The target is an ArsR family transcriptional regulator from an Anaerolineae bacterium.

Target sequence: MAVQCVRSKVEAPSLTSDLSRLAEWLRVLGEPSRLQIFQLLMQGTYCNCELGKVLSMAPNLISHHLRVLREAGLITAERDPRDARWVYYSINRQALEALHHACGELFDPRRLGERRPACGPRNGDQNG

Starting minibinder sequence: SPSLQELWDALVNLMDRIFDYLEAIERARDAGDDDEADDLIEGLEEAVRTFRATHEEAWEKLTS

The predicted pose of the binder on its target:
């Protein structure tokens, strides 16, 4: 639970737990190579060697960053069903949505009355 | 205008500041210093507003 009403007592363990996960994701993506990898994957799926070539990274270095991203849950890896030497990487859509919502919604100030933020993603809404 | 990397570095720094505020508020409340806790809460609110604005800008660069 975010700091939604800072004029009341802060509920430290639950709030810091949620913020710790967000902070981990921000820090993982703060390393320049990993941020570049994440930006490329916003375009779609890449194999590990394509990422290395596009970013001019040694194979061991690109593999290390991909492992960090995958272990943080920010990307997914899928082995080719016909040839397991090929590994394909994609954005974890649920993590991307959670990261975006945490940054935008978790910190939304509590509003008294009926007002709600008018902007933001509208999954599945007809007007969205 | 700032680059995506600069915005992301700012988000990391702001998150660290938010953690620092939360810890300081807890210490002030444990010490019974309600005036200090209120001042710290105002600082936390400003850091959160800045974080949200920085995030929106970073998100646009990440998704465009």
């Amino acid at each position: 639970m975010a700091v939604q009403c800072v004029r009341s007592k802060v509920e430290a363990p639950s709030l810091t737990s949620d913020l710790s996960r967000l902070a981990e994701w921000l820090r993982v993506l703060g390393e320049p190579s990993r941020l570049q990898i994440f930006q490329l994957l916003m375009q779609g799926t890449y194999c590990n060697c394509e990422l290395g070539k596009v970013l001019s990274m040694a194979p061991n270095l690109i593999s290390h960053h991909l492992r960090v991203l995958r272990e943080a849950g920010l990307i997914t890896a899928e082995r080719d069903p016909r040839d397991a030497r090929w590994v394909y990487y994609s954005i974890n859509r649920q993590a991307l949505e959670a990261l975006h919502h945490a940054c935008g919604e978790l910190f939304d100030p509590r509003r008294l009355g009926e007002r709600r933020p008018a902007c933001g993603p509208r999954n599945g809404d007809q007007n969205g | 205008s700032p680059s995506l990397q600069e915005l992301w570095d700012a988000l990391v720094n702001l998150m660290d500041r938010i953690f620092d505020y939360l810890e300081a508020i807890e210490r002030a409340r444990d010490a019974g210093d309600d005036d200090e806790a209120d001042d710290l809460i105002e600082g936390l609110e400003e850091a959160v507003r800045t974080f949200r604005a920085t995030h929106e800008e970073a998100w646009e660069k990440l998704t465009s």

All structures and binding changes here are computed predictions, not laboratory measurements.

Problem: How does p.Phe19His, in the binder's first helix, compare with the starting design?

Solution: Predicted affinity decreases. Binder Phe19 packs against the target's Leu19, whereas histidine hydrogen-bonds to target Ser20 instead. Packing is also lost between binder Ile18 and target Phe107, and between binder His55 and target His100. The new polar bond apparently does not repay the lost packing, and the starting design remains the baseline.

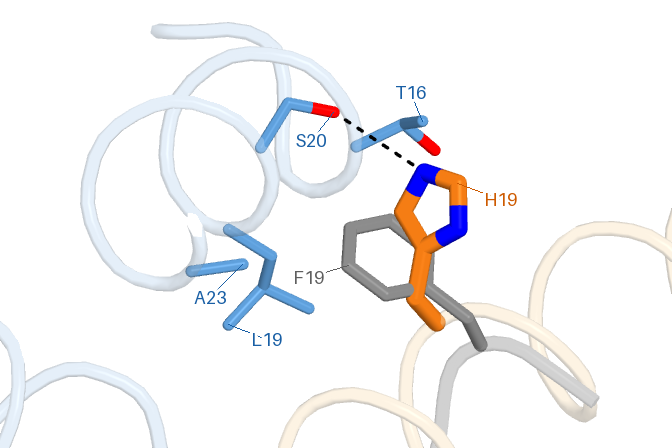
The p.Phe19His site, with the old side chain in gray, the new one in orange, and target residues, including Leu19 and Ser20, in blue. The close-ups each come from a single predicted structure, whose polar contacts are dashed; the text follows the consensus of the predictions, so the two can differ.

Problem: What does p.Leu4Phe do near the start of the binder's first helix?

Solution: The variant ranks far lower and is dropped. Leu4 rests against target Leu35 and Gln39, but with phenylalanine there is no reliable model of the complex. Both side chains are hydrophobic, so the likely difficulty is fitting a larger, rigid ring.

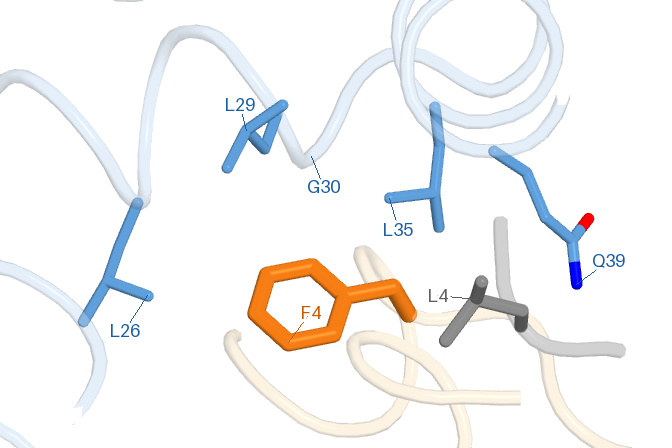
Close-up of p.Leu4Phe with target Leu26, Leu29, Gly30, Leu35 and Gln39.

Problem: How does the binder respond to p.Trp8Lys, also in its first helix?

Solution: Predicted affinity decreases sharply, so Trp8 stays. The tryptophan hydrogen-bonds to the backbone of target Leu26 and packs against Leu26, Leu29, Leu35 and Leu99. The lysine variant cannot be placed with confidence, plausibly because a slender, charged side chain replaces a broad ring among these leucines.

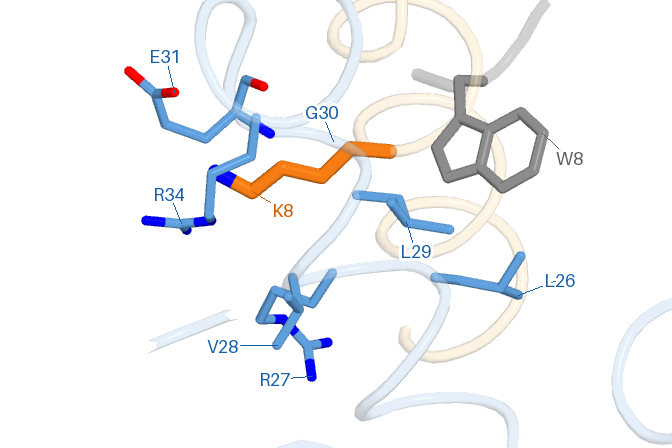
The p.Trp8Lys variant laid onto the baseline pose, near target Leu26, Leu29 and Gly30.

Problem: What is the effect of p.Glu45Ala in the binder's second helix?

Solution: This design ranks lower, and the baseline keeps Glu45. Neither the glutamate nor the alanine makes a consistent contact with the target in this comparison, so the contacts do not explain the result.

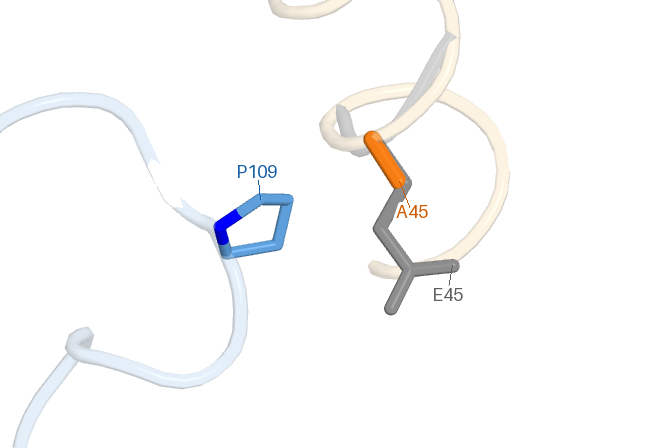
The p.Glu45Ala site with target Pro109, the old binder laid onto the new pose.

Problem: Where does p.Phe19Leu, in the binder's first helix, rank against the baseline?

Solution: It ranks higher and becomes the new baseline. Like phenylalanine, the leucine packs against the target's Leu19. Farther along the helix, binder Ile25 now packs against target Val6, and binder Arg29 hydrogen-bonds to that valine's backbone. A smaller side chain that stays nonpolar, unlike histidine, may preserve the local contact while letting the helix settle near the target's N-terminus.

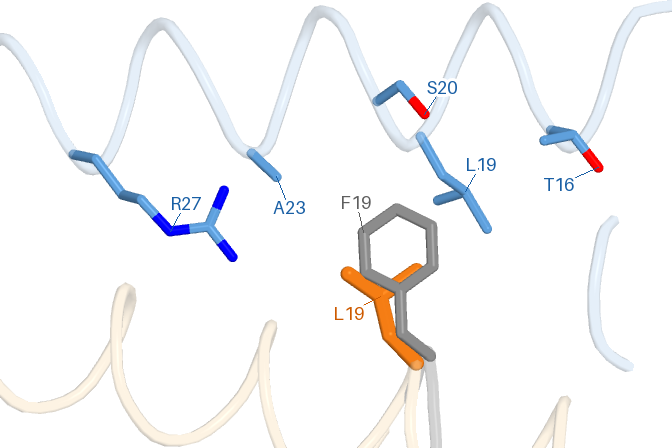
Close-up of p.Phe19Leu with target Thr16, Leu19, Ser20, Ala23 and Arg27.

Problem: What follows from p.Leu62Glu near the end of the binder's second helix?

Solution: There is a large decrease in predicted affinity, and the mutation is discarded. Leu62 lies against target Phe38, Gln39 and Met42, while the glutamate variant has no dependable binding position. Shielding a negative charge from water on this mostly nonpolar patch is probably costly.

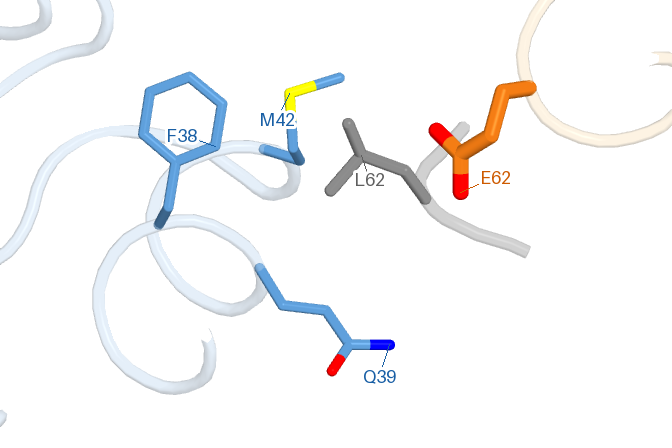
The p.Leu62Glu variant laid onto the baseline pose beside target Phe38, Gln39 and Met42.

Problem: How does p.Met15Lys, midway along the binder's first helix, fare?

Solution: It ranks far below the baseline, which retains Met15. The methionine nestles among target Leu19, Leu22, Ala23 and Leu26, and with lysine the arrangement of the complex becomes uncertain. Lysine is similarly long and flexible, which suggests that its charged tip is what this hydrophobic surface cannot accommodate.

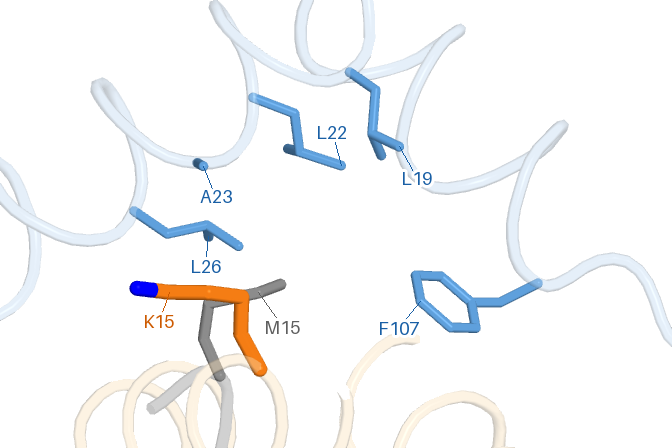
Close-up of p.Met15Lys with target Leu19, Leu22, Ala23, Leu26 and Phe107.

Problem: What happens with p.Leu4Ile, an exchange of isomers in the binder's first helix?

Solution: Predicted affinity decreases, so Leu4 is kept. Isoleucine still packs against target Leu35 and Gln39, but binder Ile25 loses target Val6, and binder Arg29 loses both its hydrogen bond to the Val6 backbone and its packing with target Lys9. Branching closer to the backbone may shift how the helix sits. Together with the phenylalanine result, this suggests that position 4 is sensitive to shape.

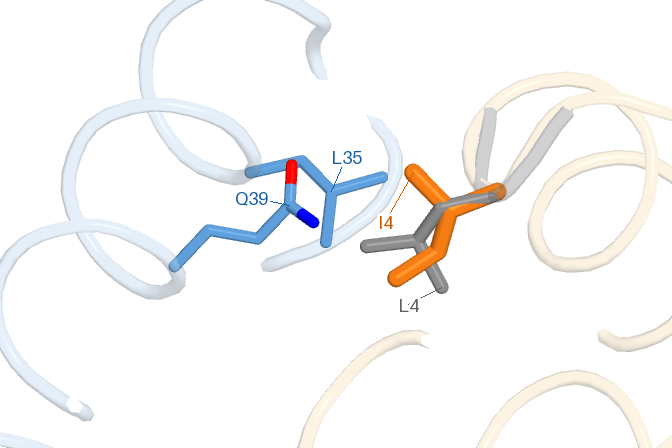
Close-up of p.Leu4Ile with target Leu35 and Gln39.

Problem: How does p.Thr63Met, at the end of the binder's second helix, affect the ranking?

Solution: The ranking is essentially unchanged, and Thr63 stays. Threonine only grazes target Met42, whereas the longer methionine packs against it. A contact so near the binder's terminus may be too exposed or mobile to contribute much.

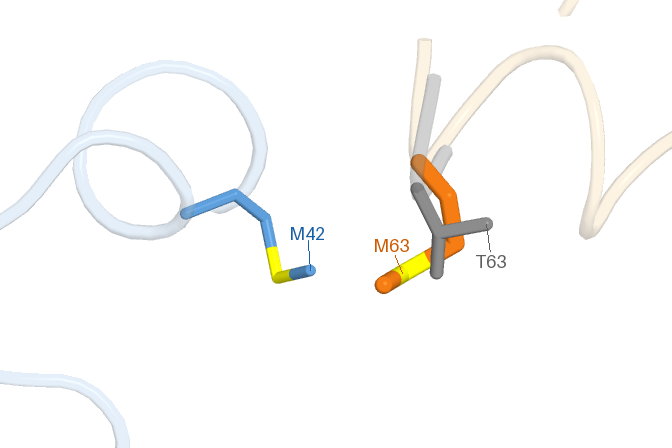
Close-up of p.Thr63Met with target Met42.

Problem: What comes of p.Trp59Val in the binder's second helix?

Solution: A steep decrease in predicted affinity leaves the baseline as it is. Trp59 covers target Leu96 and His100, and the valine variant yields no trustworthy model of binding. Valine is nonpolar but probably too short to span the same surface, and it is also a relatively poor helix former.

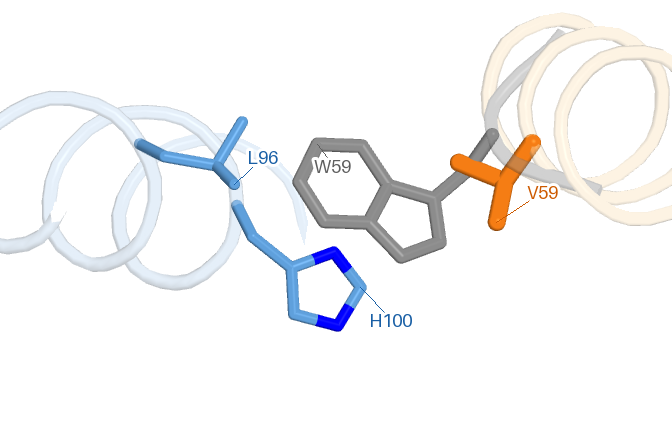
The p.Trp59Val variant laid onto the baseline pose beside target Leu96 and His100.

Problem: Where does p.Ile25Leu, late in the binder's first helix, leave the design?

Solution: It ranks about level with the baseline and is not adopted. Ile25 packs against target Val6, while leucine has no persistent partner on the target. That contact therefore seems dispensable, and is unlikely by itself to explain the gain from p.Phe19Leu.

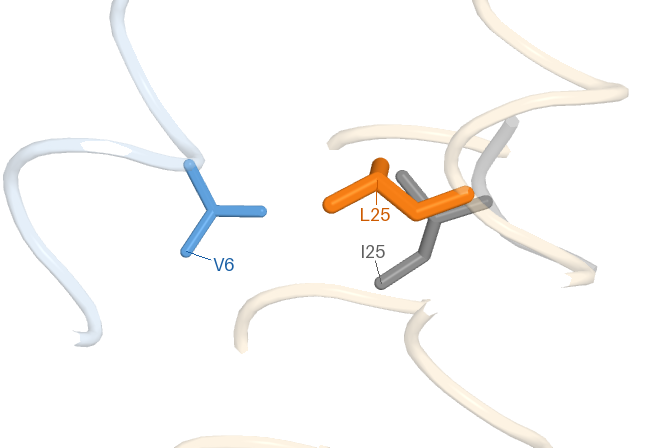
Close-up of p.Ile25Leu with target Val6.

Problem: What does p.His55Tyr do in the binder's second helix?

Solution: Predicted affinity increases, and the mutation joins p.Phe19Leu in the baseline. Before this round, binder His55 packs only against target Cys103. Tyrosine keeps that contact and also packs against and hydrogen-bonds to target His100, a partnership that His55 has in the starting design but lacks after p.Phe19Leu. The longer aromatic side chain with its polar tip seems better able to reach both residues.

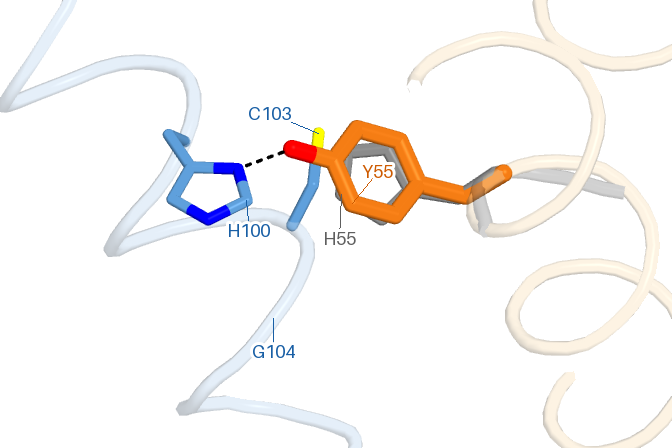
Close-up of p.His55Tyr with target His100, Cys103 and Gly104.

Problem: How does p.Leu62Phe, late in the binder's second helix, compare with the baseline?

Solution: The variant ranks lower, so Leu62 remains. Phenylalanine keeps the packing with target Phe38, Gln39 and Met42, and its backbone gains a hydrogen bond to Gln39. However, binder Leu4 loses target Gln39, and binder Arg52 loses its hydrogen bond to the target Phe107 backbone and its packing with Pro109. The ring appears to suit the patch better than glutamate's charge does, but its bulk may nudge other residues out of place.

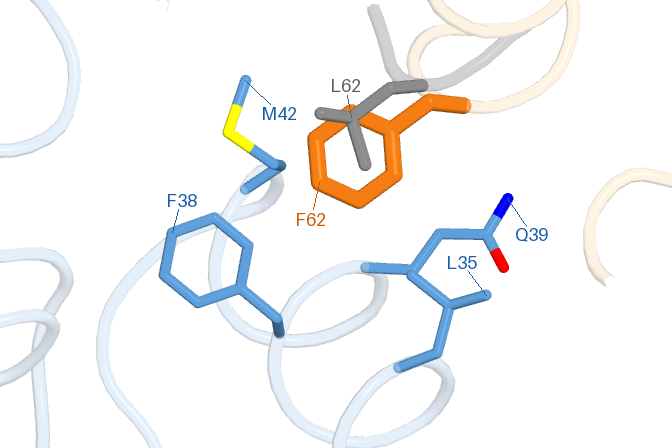
Close-up of p.Leu62Phe with target Leu35, Phe38, Gln39 and Met42.

Problem: What is the outcome of p.Val12Trp in the binder's first helix?

Solution: Predicted affinity decreases greatly, and the baseline keeps Val12. The valine sits against target Leu26 and Arg27, but with tryptophan no binding arrangement is predicted with confidence. The helices probably approach too closely here to admit so large a ring.

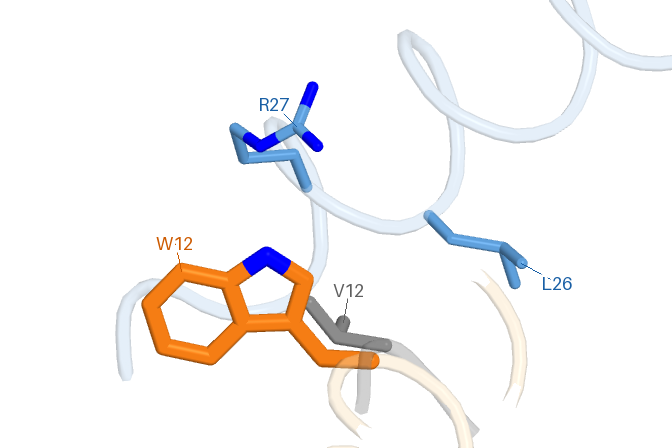
The p.Val12Trp variant laid onto the baseline pose beside target Leu26 and Arg27.

Problem: How does the design respond to p.Leu44Phe in the binder's second helix?

Solution: Predicted affinity holds roughly steady, and Leu44 is retained. Leucine packs against target Val3, and phenylalanine reaches Val6 as well. Meanwhile, binder Met15 and Ile18 lose target Phe107, and binder Arg52 loses target Asp108. The gain in one place may simply offset the losses elsewhere.

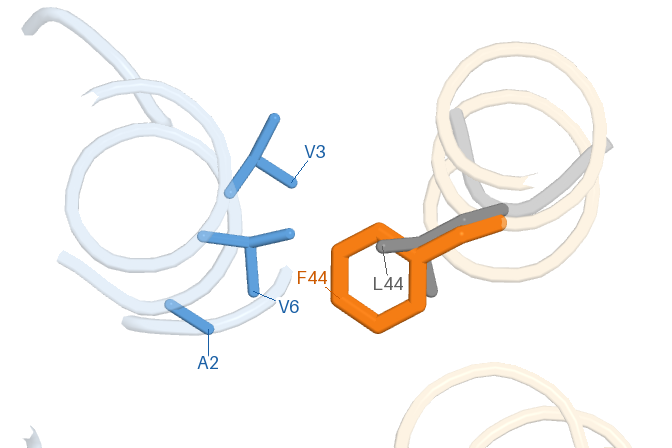
Close-up of p.Leu44Phe with target Ala2, Val3 and Val6.

Problem: What results from p.Phe51His, midway along the binder's second helix?

Solution: The design ranks much lower and is set aside. Phe51 packs among target Leu26, Cys103 and Phe107, whereas the histidine variant has no well-defined position on the target. Histidine is also aromatic, but its smaller, polar ring is likely a poor match for these nonpolar neighbors.

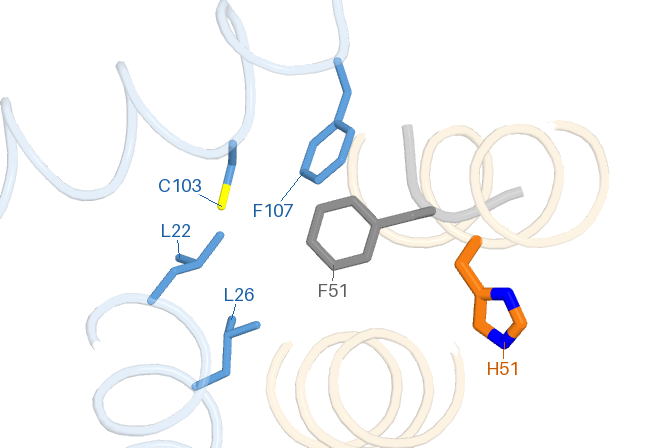
The p.Phe51His variant laid onto the baseline pose among target Leu22, Leu26, Cys103 and Phe107.

Problem: What does p.Tyr55Leu do in the binder's second helix?

Solution: It brings a large decrease in predicted affinity, so Tyr55 stays. Tyrosine hydrogen-bonds to target His100 and packs against His100 and Cys103, while leucine holds no lasting contact. Binder Met15 and Ile18 also lose target Phe107, and binder Leu44 loses target Val3. Histidine and tyrosine both touch the target from this position, suggesting that a ring with a polar group suits it and that tyrosine has the better reach.

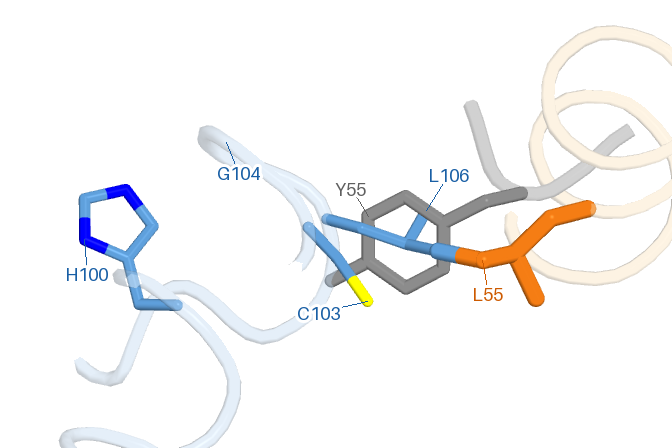
Close-up of p.Tyr55Leu with target His100, Cys103, Gly104 and Leu106.

The best design overall carries p.Phe19Leu/p.His55Tyr. It ranks far higher than the starting design, and its interface is predicted with confidence.

Final minibinder sequence: SPSLQELWDALVNLMDRILDYLEAIERARDAGDDDEADDLIEGLEEAVRTFRATYEEAWEKLTS

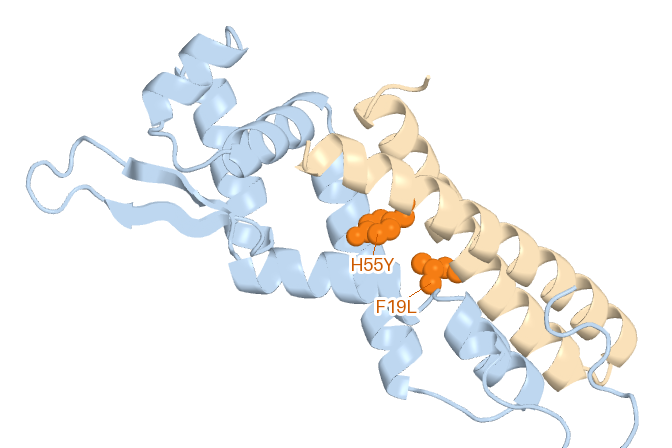
The whole final complex, with the target in pale blue, the binder in pale orange and the side chains that differ from the start as orange spheres.

The predictions favor a binder whose two helices cover the target's hydrophobic surface with closely fitted side chains. On the first helix, that means Trp8 against target Leu26, Leu29 and Leu35, a compact Val12 beside target Leu26 and Arg27, and an uncharged Met15 reaching target Leu19, Leu22, Ala23, Leu26 and Phe107. Leucine is the best of the residues tried at binder positions 4 and 19. On the second helix, the favored choices are a nonpolar ring, Phe51, against target Leu26, Cys103 and Phe107, a ring that can hydrogen-bond, Tyr55, at target His100, a broad Trp59 over target Leu96 and His100, and Leu62 on target Phe38, Gln39 and Met42.

Polar contacts accompany this packing in the final model. Binder Asp16 and Glu45 form salt bridges with target Arg27 and Arg7, respectively, and binder Gln5, Arg29 and Arg52 hydrogen-bond to the target's backbone. Of these, only position 45 is varied, in a baseline that lacks its salt bridge, so their individual worth is unknown.

The predictions argue against charge at binder positions 8, 15 and 62, histidine at 19 and 51, bulky rings at 4, 12 and 62, and smaller aliphatic side chains at 55 and 59. The substitutions tried at 25, 44 and 63 make little difference. An added contact is not enough on its own: the favored designs also preserve the fit along the rest of both helices.